A binder for this site must grip a mostly helical surface where oily side chains lie among charged and polar ones, covering the former while accommodating the latter. The target is a uracil-DNA glycosylase-like domain-containing protein from Dyadobacter, and the binder is a nanobody. However plausible they look, all structures and binding effects here are computed, not measured.

Target: MLAISEIYRPNQVKILFVAEAPGGGEKHFYHGNTNLYRTIRGAFEIVYGNFNSPEDFIKFFKSIGCFLDHLSQAPLDKTNRQARLEGRKSAVASLSSRINEMNPEIVVVLMREITPFVESALGQSNIRSVQSLLVVPYPAGSHANKQNCISEITQILKQYGPESDFA

Starting nanobody: QVQLVESGGGLVQPGGSLRLSCVASGFTSGEFESNWFRQAPGKEREFVAGVDSDGSDTYYADSVKGRFTVSRDDAKNTVYLQMNSLKPEDTGVYYCKRLLLGKIPPLWGQGTQVTVSS

Computed backbone of the complex, before any changes:
């Protein structure tokens, strides 16, 4: 099943951000209503300057070759550790197929705990374009986690994103 | 320099078995993913089976589940693909691939031919 994010995918994905799974209900990065959205936008604003609206940020995100996808395209049961792990493992084949289609140069894993599964998806993929696999702490549970996530995404943008006239 | 060398391919009748080996030459320290791919004439290369970096999880394409088994022998720096109940559709060049944690691009072997035909 194609995810809601499909309409926001650039023609060529340069930087693929990978989160664990979408939120339940109406929560989604591309709806602009998640902590992850606010955190990533915050990192982009540090490098590129403030955006006037969620739409302006999402257009810029797409225009520079960024895309956010999930290991699992369906919500996972966060209250059952075994079910969550099984869900992550079962989603690897789908992510591998999507990585093949997107052909990204940079993959940024947004949650330390899903890194082995994203590595497996990349390992099962047939692409040769990936230059780096980077891991960034998930921005939840504390202010420090959010600040660390912002700091690391900022550095990734300075290294791999377009140059900025802002700073 | 690390190189991956596949072996164990050959001609086999439908229903037969083969065991492929992938040996890494050179020293590989650290953890790595190991994956088998195959490519039939005129088709894209496709994933067959894999084992994750600590050996705890194995993965199989739907077309080979129950017939193929991937395993590792870290002492010999070798990954195996046991292929049972072979079908003509399994014909192709089989490649091994290693992804070392934190290193891109992955390493690929040169391939070994498997032909399933009467």
């Amino acid at each position: 099943m194609l995810a809601i994010s499909e309409i926001y995918r650039p023609n060529q994905v340069k930087i693929l951000f990978v989160a664990e799974a979408p939120g339940g209900g109406e929560k989604h990065f591309y709806h602009g209503n998640t902590n992850l959205y606010r955190t990533i936008r915050g990192a982009f604003e540090i490098v590129y300057g403030n955006f006037n609206s969620p739409e302006d940020f999402i257009k810029f995100f797409k225009s520079i070759g960024c895309f956010l996808d999930h290991l699992s395209q369906a919500p996972l049961d966060k209250t059952n550790r075994q079910a969550r792990l099984e869900g992550r493992k079962s989603a690897v084949a789908s992510l591998s197929s999507r990585i093949n289609e997107m052909n990204p140069e940079i993959v940024v894993v947004l949650m330390r705990e899903i890194t082995p599964f994203v590595e497996s998806a990349l390992g099962q993929s047939n692409i040769r374009s990936v230059q780096s696999l980077l891991v960034v702490p998930y921005p939840a549970g504390s202010h420090a986690n959010k600040q660390n996530c912002i700091s690391e995404i900022t550095q990734i943008l300075k290294q791999y994103g377009p140059e900025s006239d802002f700073a | 320099q690390v190189q991956l060398v596949e072996s164990g391919g050959g001609l086999v009748q439908p229903g037969g078995s083969l065991r492929l080996s992938c040996v890494a030459s050179g020293f590989t320290s650290g953890e790595f993913e190991s994956n088998w791919f195959r490519q039939a004439p005129g088709k894209e290369r496709e994933f067959v089976a894999g084992v994750d970096s600590d050996g705890s999880d194995t993965y199989y394409a739907d077309s080979v589940k129950g017939r193929f088994t991937v395993s590792r022998d870290d002492a010999k720096n070798t990954v195996y693909l046991q292929m049972n109940s072979l079908k003509p559709e399994d014909t192709g060049v089989y490649y091994c691939k290693r992804l070392l944690l934190g290193k891109i691009p992955p390493l690929w072997g040169q391939g070994t031919q498997v032909t399933v035909s009467s």

Numbering is sequential along each chain, not by an antibody scheme. Every replacement is made in the nanobody's working design, the best so far.

Q: Do isoleucine in place of Glu33, serine in place of Asp52, valine in place of Tyr59 and glutamate in place of Ile104 hurt predicted binding?

A: Yes, badly, and no reliable pose emerges. Tyr59 in CDR2 normally covers target Lys89, Val92, Ser120 and Gln124, while Ile104 in CDR3 rests on target Val130, Gln131 and Ser132. Shrinking one and charging the other may both be costly.

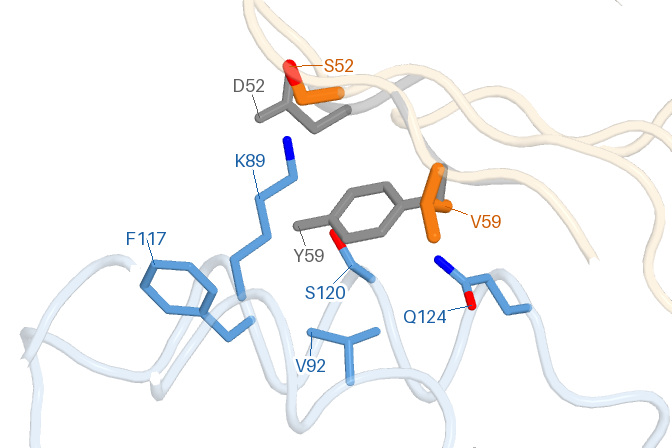
Valine for Tyr59 and serine for Asp52, laid onto the earlier pose near target Lys89, Val92 and Gln124, with old side chains gray, new ones orange and target residues blue. The close-ups each come from a single predicted structure, whose polar contacts are dashed; only those that persist from model to model count as bonds in the text.

Q: Does isoleucine in place of Glu33, alone, make a better predicted binder?

A: Yes, it does. This CDR1 glutamate hydrogen-bonds to target Ser120 but sits near the like charge of target Glu119. Isoleucine gives up the bond and still packs against Glu119, so relief of repulsion probably explains the gain. This becomes the working design.

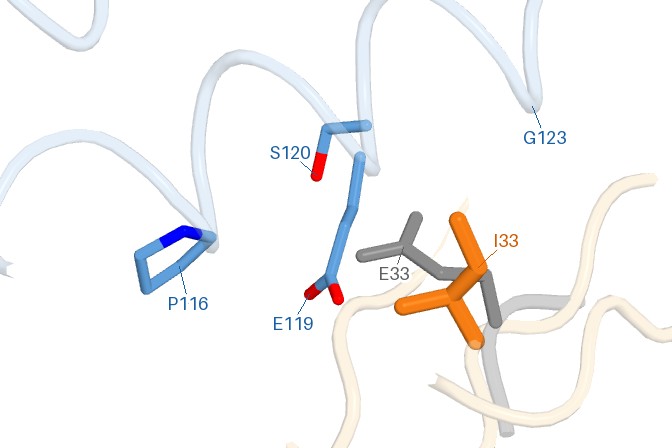
Isoleucine for Glu33, with target Glu119 and Ser120.

Q: Do serine in place of Leu101 and valine in place of Ile104 reduce predicted affinity?

A: No, they raise it, and both are kept. Serine in CDR3 turns a packing contact with target Glu119 into a hydrogen bond, a natural match for a carboxylate. Valine retains isoleucine's partners. The new bond is an appealing explanation, but neither replacement is tested alone.

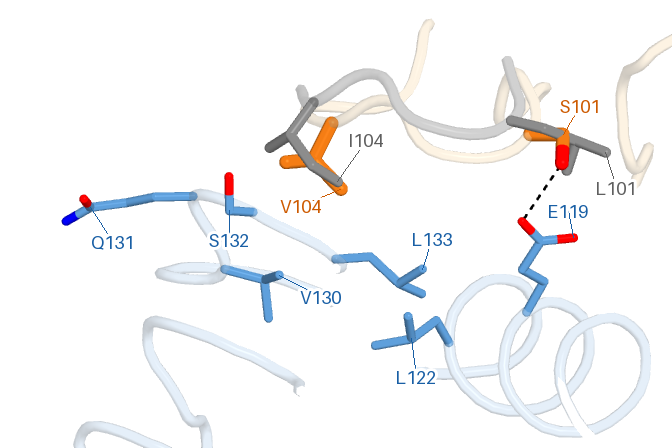
Serine for Leu101 and valine for Ile104, with target Glu119, Val130 and Ser132.

Q: Does methionine in place of Tyr59 favour binding or disfavour it?

A: It strongly disfavours predicted binding, leaving no trustworthy pose. Methionine is hydrophobic but flexible, and presumably cannot reproduce the broad, flat face that tyrosine lays across the target's helices.

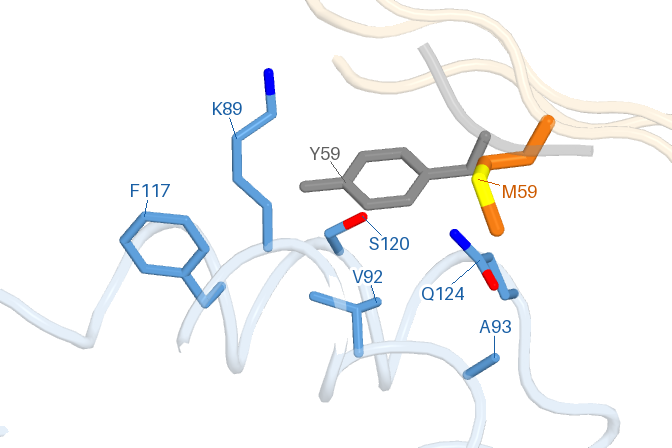
Methionine for Tyr59, with target Lys89, Val92 and Gln124.

Q: Do serine in place of Asn35, isoleucine in place of Leu99, arginine in place of Ser101 and tryptophan in place of Gly102 hurt modelled binding?

A: Yes, severely, and the pose becomes uncertain. In the working design, Asn35 hydrogen-bonds to the target's Gly123 backbone, Leu99 rests on target Leu122, and both Ser101 and the Gly102 backbone bond to target Glu119. Any of these disturbances could contribute.

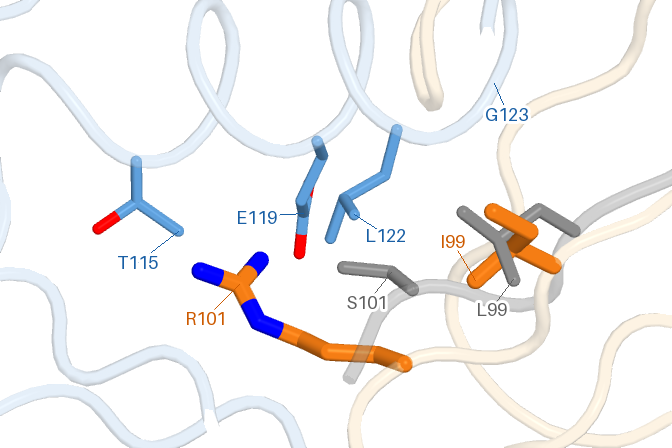
Isoleucine for Leu99 and arginine for Ser101, with target Glu119 and Leu122.

Q: Do serine in place of Tyr59, asparagine in place of Lys97, histidine in place of Leu99 and asparagine in place of Ser101 make a better predicted binder?

A: No, a far worse one, with no dependable pose. Besides removing the ring, this step shortens Lys97, whose amine reaches the target's backbone at Gly123 and Ser125. Asparagine probably falls short, though its share of the loss is unknown.

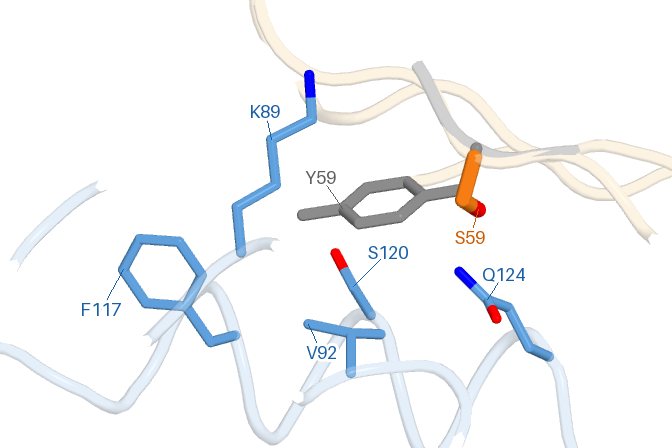
Serine for Tyr59, laid onto the earlier pose near target Val92 and Gln124.

Q: Does isoleucine in place of Pro106 reduce predicted affinity?

A: No, it leaves it about as is. Proline in CDR3 has no lasting target contact, whereas isoleucine touches target Ser129 and Val130. Added contact need not bring a benefit, and the working design keeps proline.

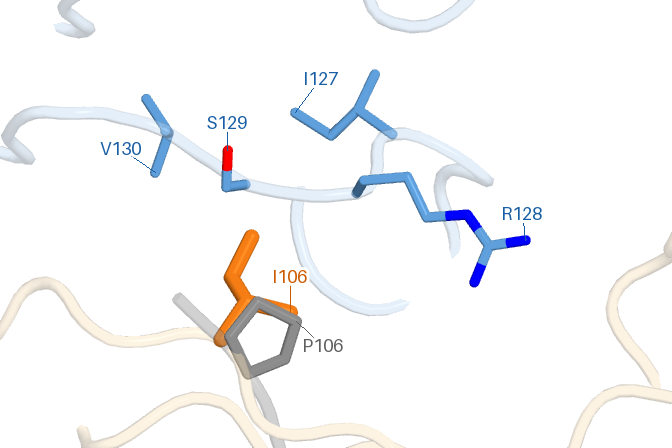
Isoleucine for Pro106, with target Ser129 and Val130.

Q: Does serine in place of Tyr59, alone, favour binding or disfavour it?

A: It disfavours predicted binding. Serine hydrogen-bonds to target Gln124 but abandons the ring's packing. One polar link apparently cannot repay that lost coverage.

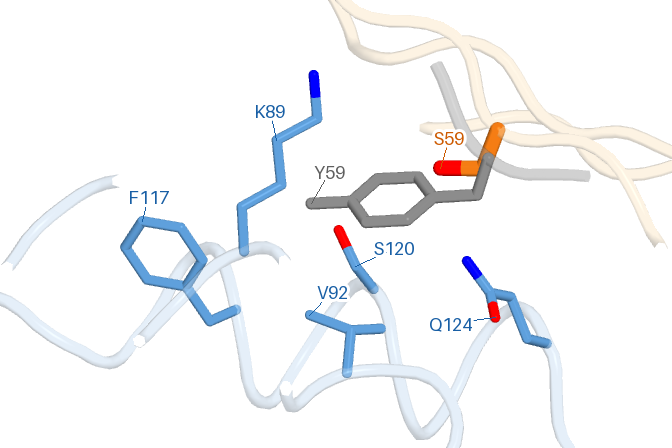
Serine for Tyr59, with target Lys89, Val92 and Gln124.

Q: Do phenylalanine in place of Asn35 and aspartate in place of Tyr59 hurt predicted binding?

A: Yes, they do. Phenylalanine lies against target Gly123 and Gln124 but cannot make asparagine's backbone hydrogen bond. Aspartate, like serine, trades the ring's packing for a bond to target Gln124. Either exchange could be responsible.

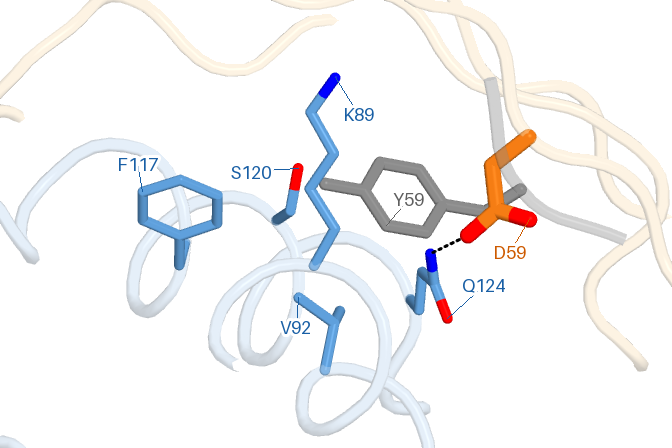
Aspartate for Tyr59, with target Val92 and Gln124.

Q: Do phenylalanine in place of Asn35, valine in place of Thr58, tryptophan in place of Tyr59 and valine in place of Gly102 make a better modelled binder?

A: No, a much worse one that finds no convincing pose. Thr58 only grazes target Lys89, but the other positions make close contacts, where extra bulk may crowd the interface. Tryptophan cannot be judged separately.

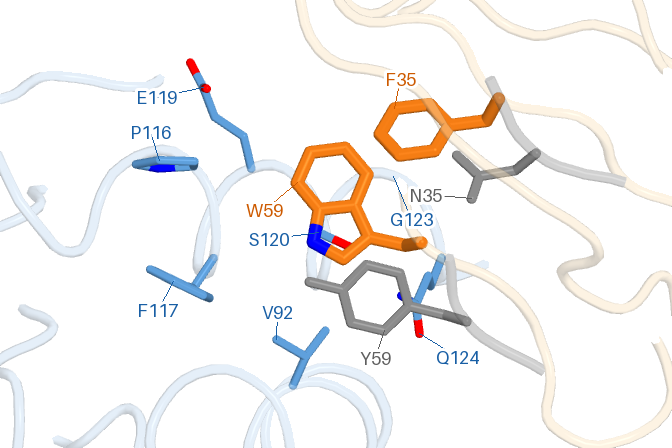
Tryptophan for Tyr59 and phenylalanine for Asn35, with target Ser120, Gly123 and Gln124.

Q: Does isoleucine in place of Leu99 reduce predicted affinity?

A: Yes, it reduces it. Leucine packs against target Leu122, while isoleucine merely brushes that residue and Gly123. The two are isomers, so shape probably matters: branching nearer the backbone seems to spoil the fit.

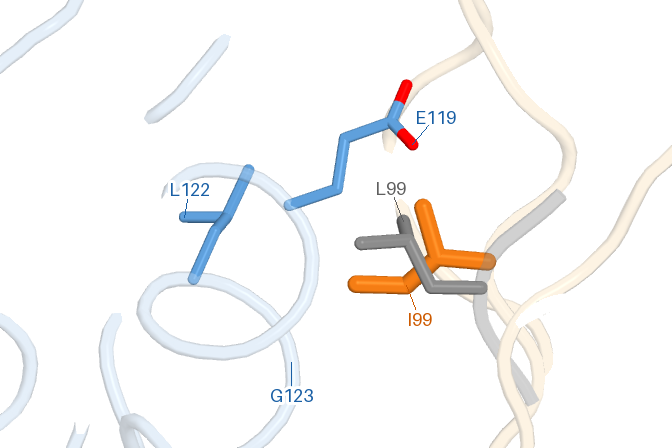
Isoleucine for Leu99, with target Leu122 and Gly123.

Q: Do valine in place of Ile33, glutamine in place of Tyr59, glycine in place of Ser101 and phenylalanine in place of Gly102 favour binding or disfavour it?

A: They heavily disfavour predicted binding, and no pose is credible. The ring is removed again, and the other three positions all touch target Glu119, with glycine lacking serine's hydroxyl. The causes cannot be separated.

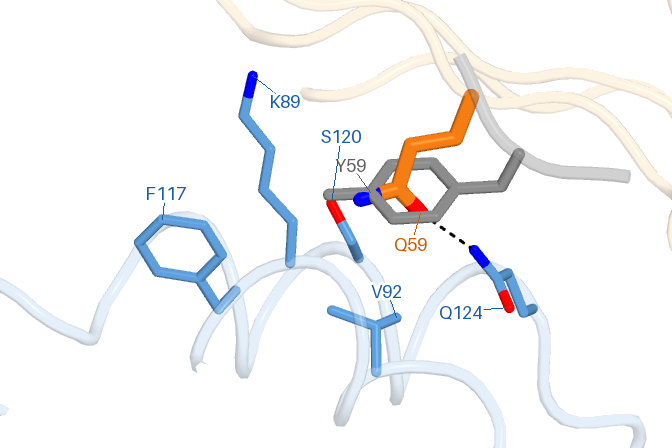
Glutamine for Tyr59, with target Val92, Ser120 and Gln124.

Q: Do glycine in place of Asp54, leucine in place of Asp57, phenylalanine in place of Leu99 and isoleucine in place of Pro106 hurt predicted binding?

A: No, they help, and all join the working design. Leu57 in CDR2 forfeits a salt bridge to target Lys89 but packs against it and Phe117. Phe99 spreads over target Glu119, Leu122 and Gly123, Ile106 also reaches Leu122, and position 54 stays clear of the target. Wider hydrophobic coverage is a plausible collective cause.

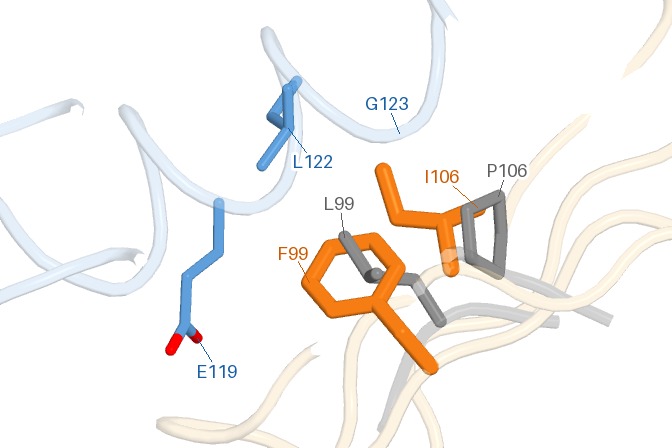
Phenylalanine for Leu99 and isoleucine for Pro106, with target Glu119, Leu122 and Gly123.

Q: Do threonine in place of Ile33, serine in place of Asp52, phenylalanine in place of Leu57 and leucine in place of Phe99 make a better predicted binder?

A: No, a worse one. Contacts at 33 and 52 change little, and Phe57 adds target Leu85. However, Leu99 misses target Gly123, and Ile106 leaves target Leu122. Thinner packing there may outweigh the additions.

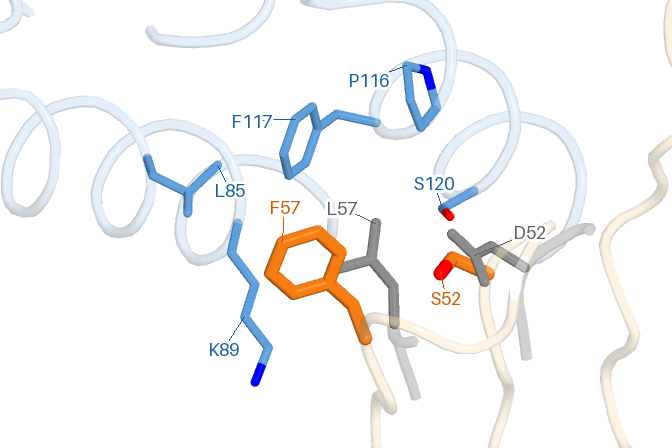
Phenylalanine for Leu57 and serine for Asp52, with target Leu85, Phe117 and Ser120.

Q: Do phenylalanine in place of Leu57, aspartate in place of Tyr59, glutamate in place of Ser101 and leucine in place of Ile106 reduce predicted affinity?

A: Yes, sharply, and the pose is unresolved. Tyrosine's packing is sacrificed, and an acid replaces a hydrogen-bond donor to target Glu119, probably inviting repulsion.

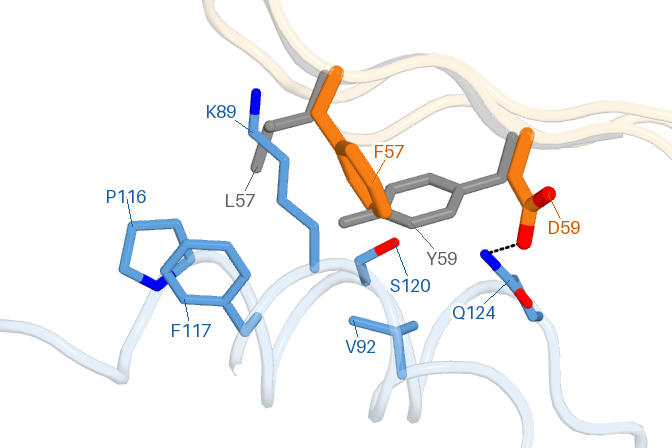
Phenylalanine for Leu57 and aspartate for Tyr59, with target Lys89, Phe117 and Gln124.

Q: Do serine in place of Gly30, proline in place of Ser53, arginine in place of Gly102 and glutamate in place of Pro105 favour binding or disfavour it?

A: They favour predicted binding and are kept. None of the new residues steadily touches the target, and position 102 loses its backbone bond to target Glu119. Elsewhere, the Thr58 backbone gains a hydrogen bond to target Lys89, while Asn35 and Phe37 lose some packing. These contacts do not clearly explain the gain.

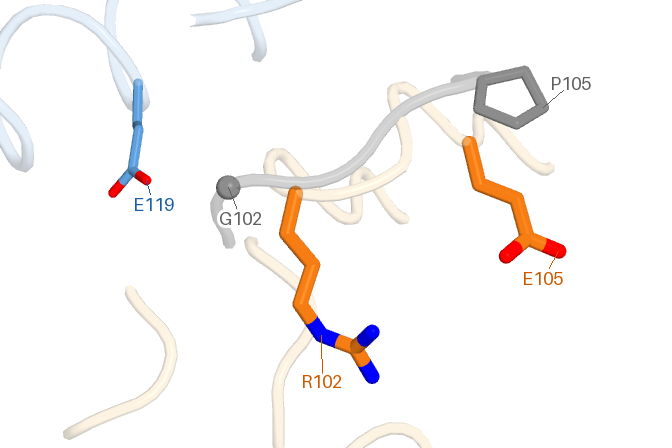
Arginine for Gly102 and glutamate for Pro105, with target Glu119.

This last design is the best overall, with a confidently modelled interface and far better predicted binding than the start.

Final nanobody: QVQLVESGGGLVQPGGSLRLSCVASGFTSSEFISNWFRQAPGKEREFVAGVDPGGSLTYYADSVKGRFTVSRDDAKNTVYLQMNSLKPEDTGVYYCKRFLSRKVEILWGQGTQVTVSS

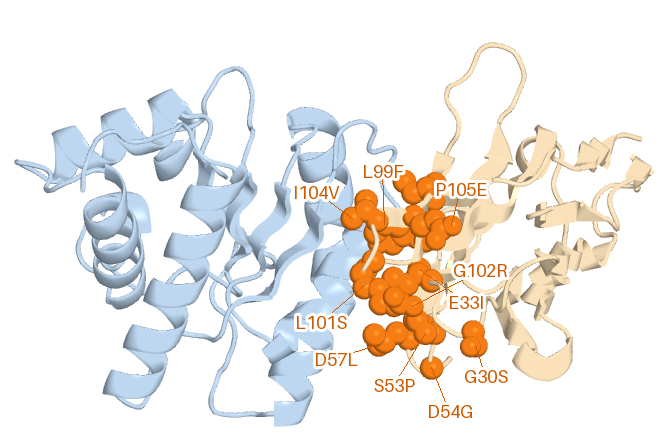
The final complex, with target pale blue, binder pale orange and side chains differing from the start as orange spheres.

The predictions favour tyrosine at binder position 59, spanning target Lys89, Val92, Ser120 and Gln124. Beside target Glu119, they favour uncharged partners: isoleucine at 33 and, less certainly, serine at 101. Binder Asn35 and Lys97 supply hydrogen bonds to the target's backbone around Gly123, while framework Phe37 and Phe47 flank target Gln124.

Hydrophobic side chains complete the modelled interface, though they arrive in groups that share the credit: Leu57 on target Phe117, Phe99 on Leu122 and Gly123, Val104 on Val130 through Ser132, and Ile106 on Ile127. The predictions argue against acids beside target Glu119, isoleucine at binder position 99, and giving up the ring of Tyr59.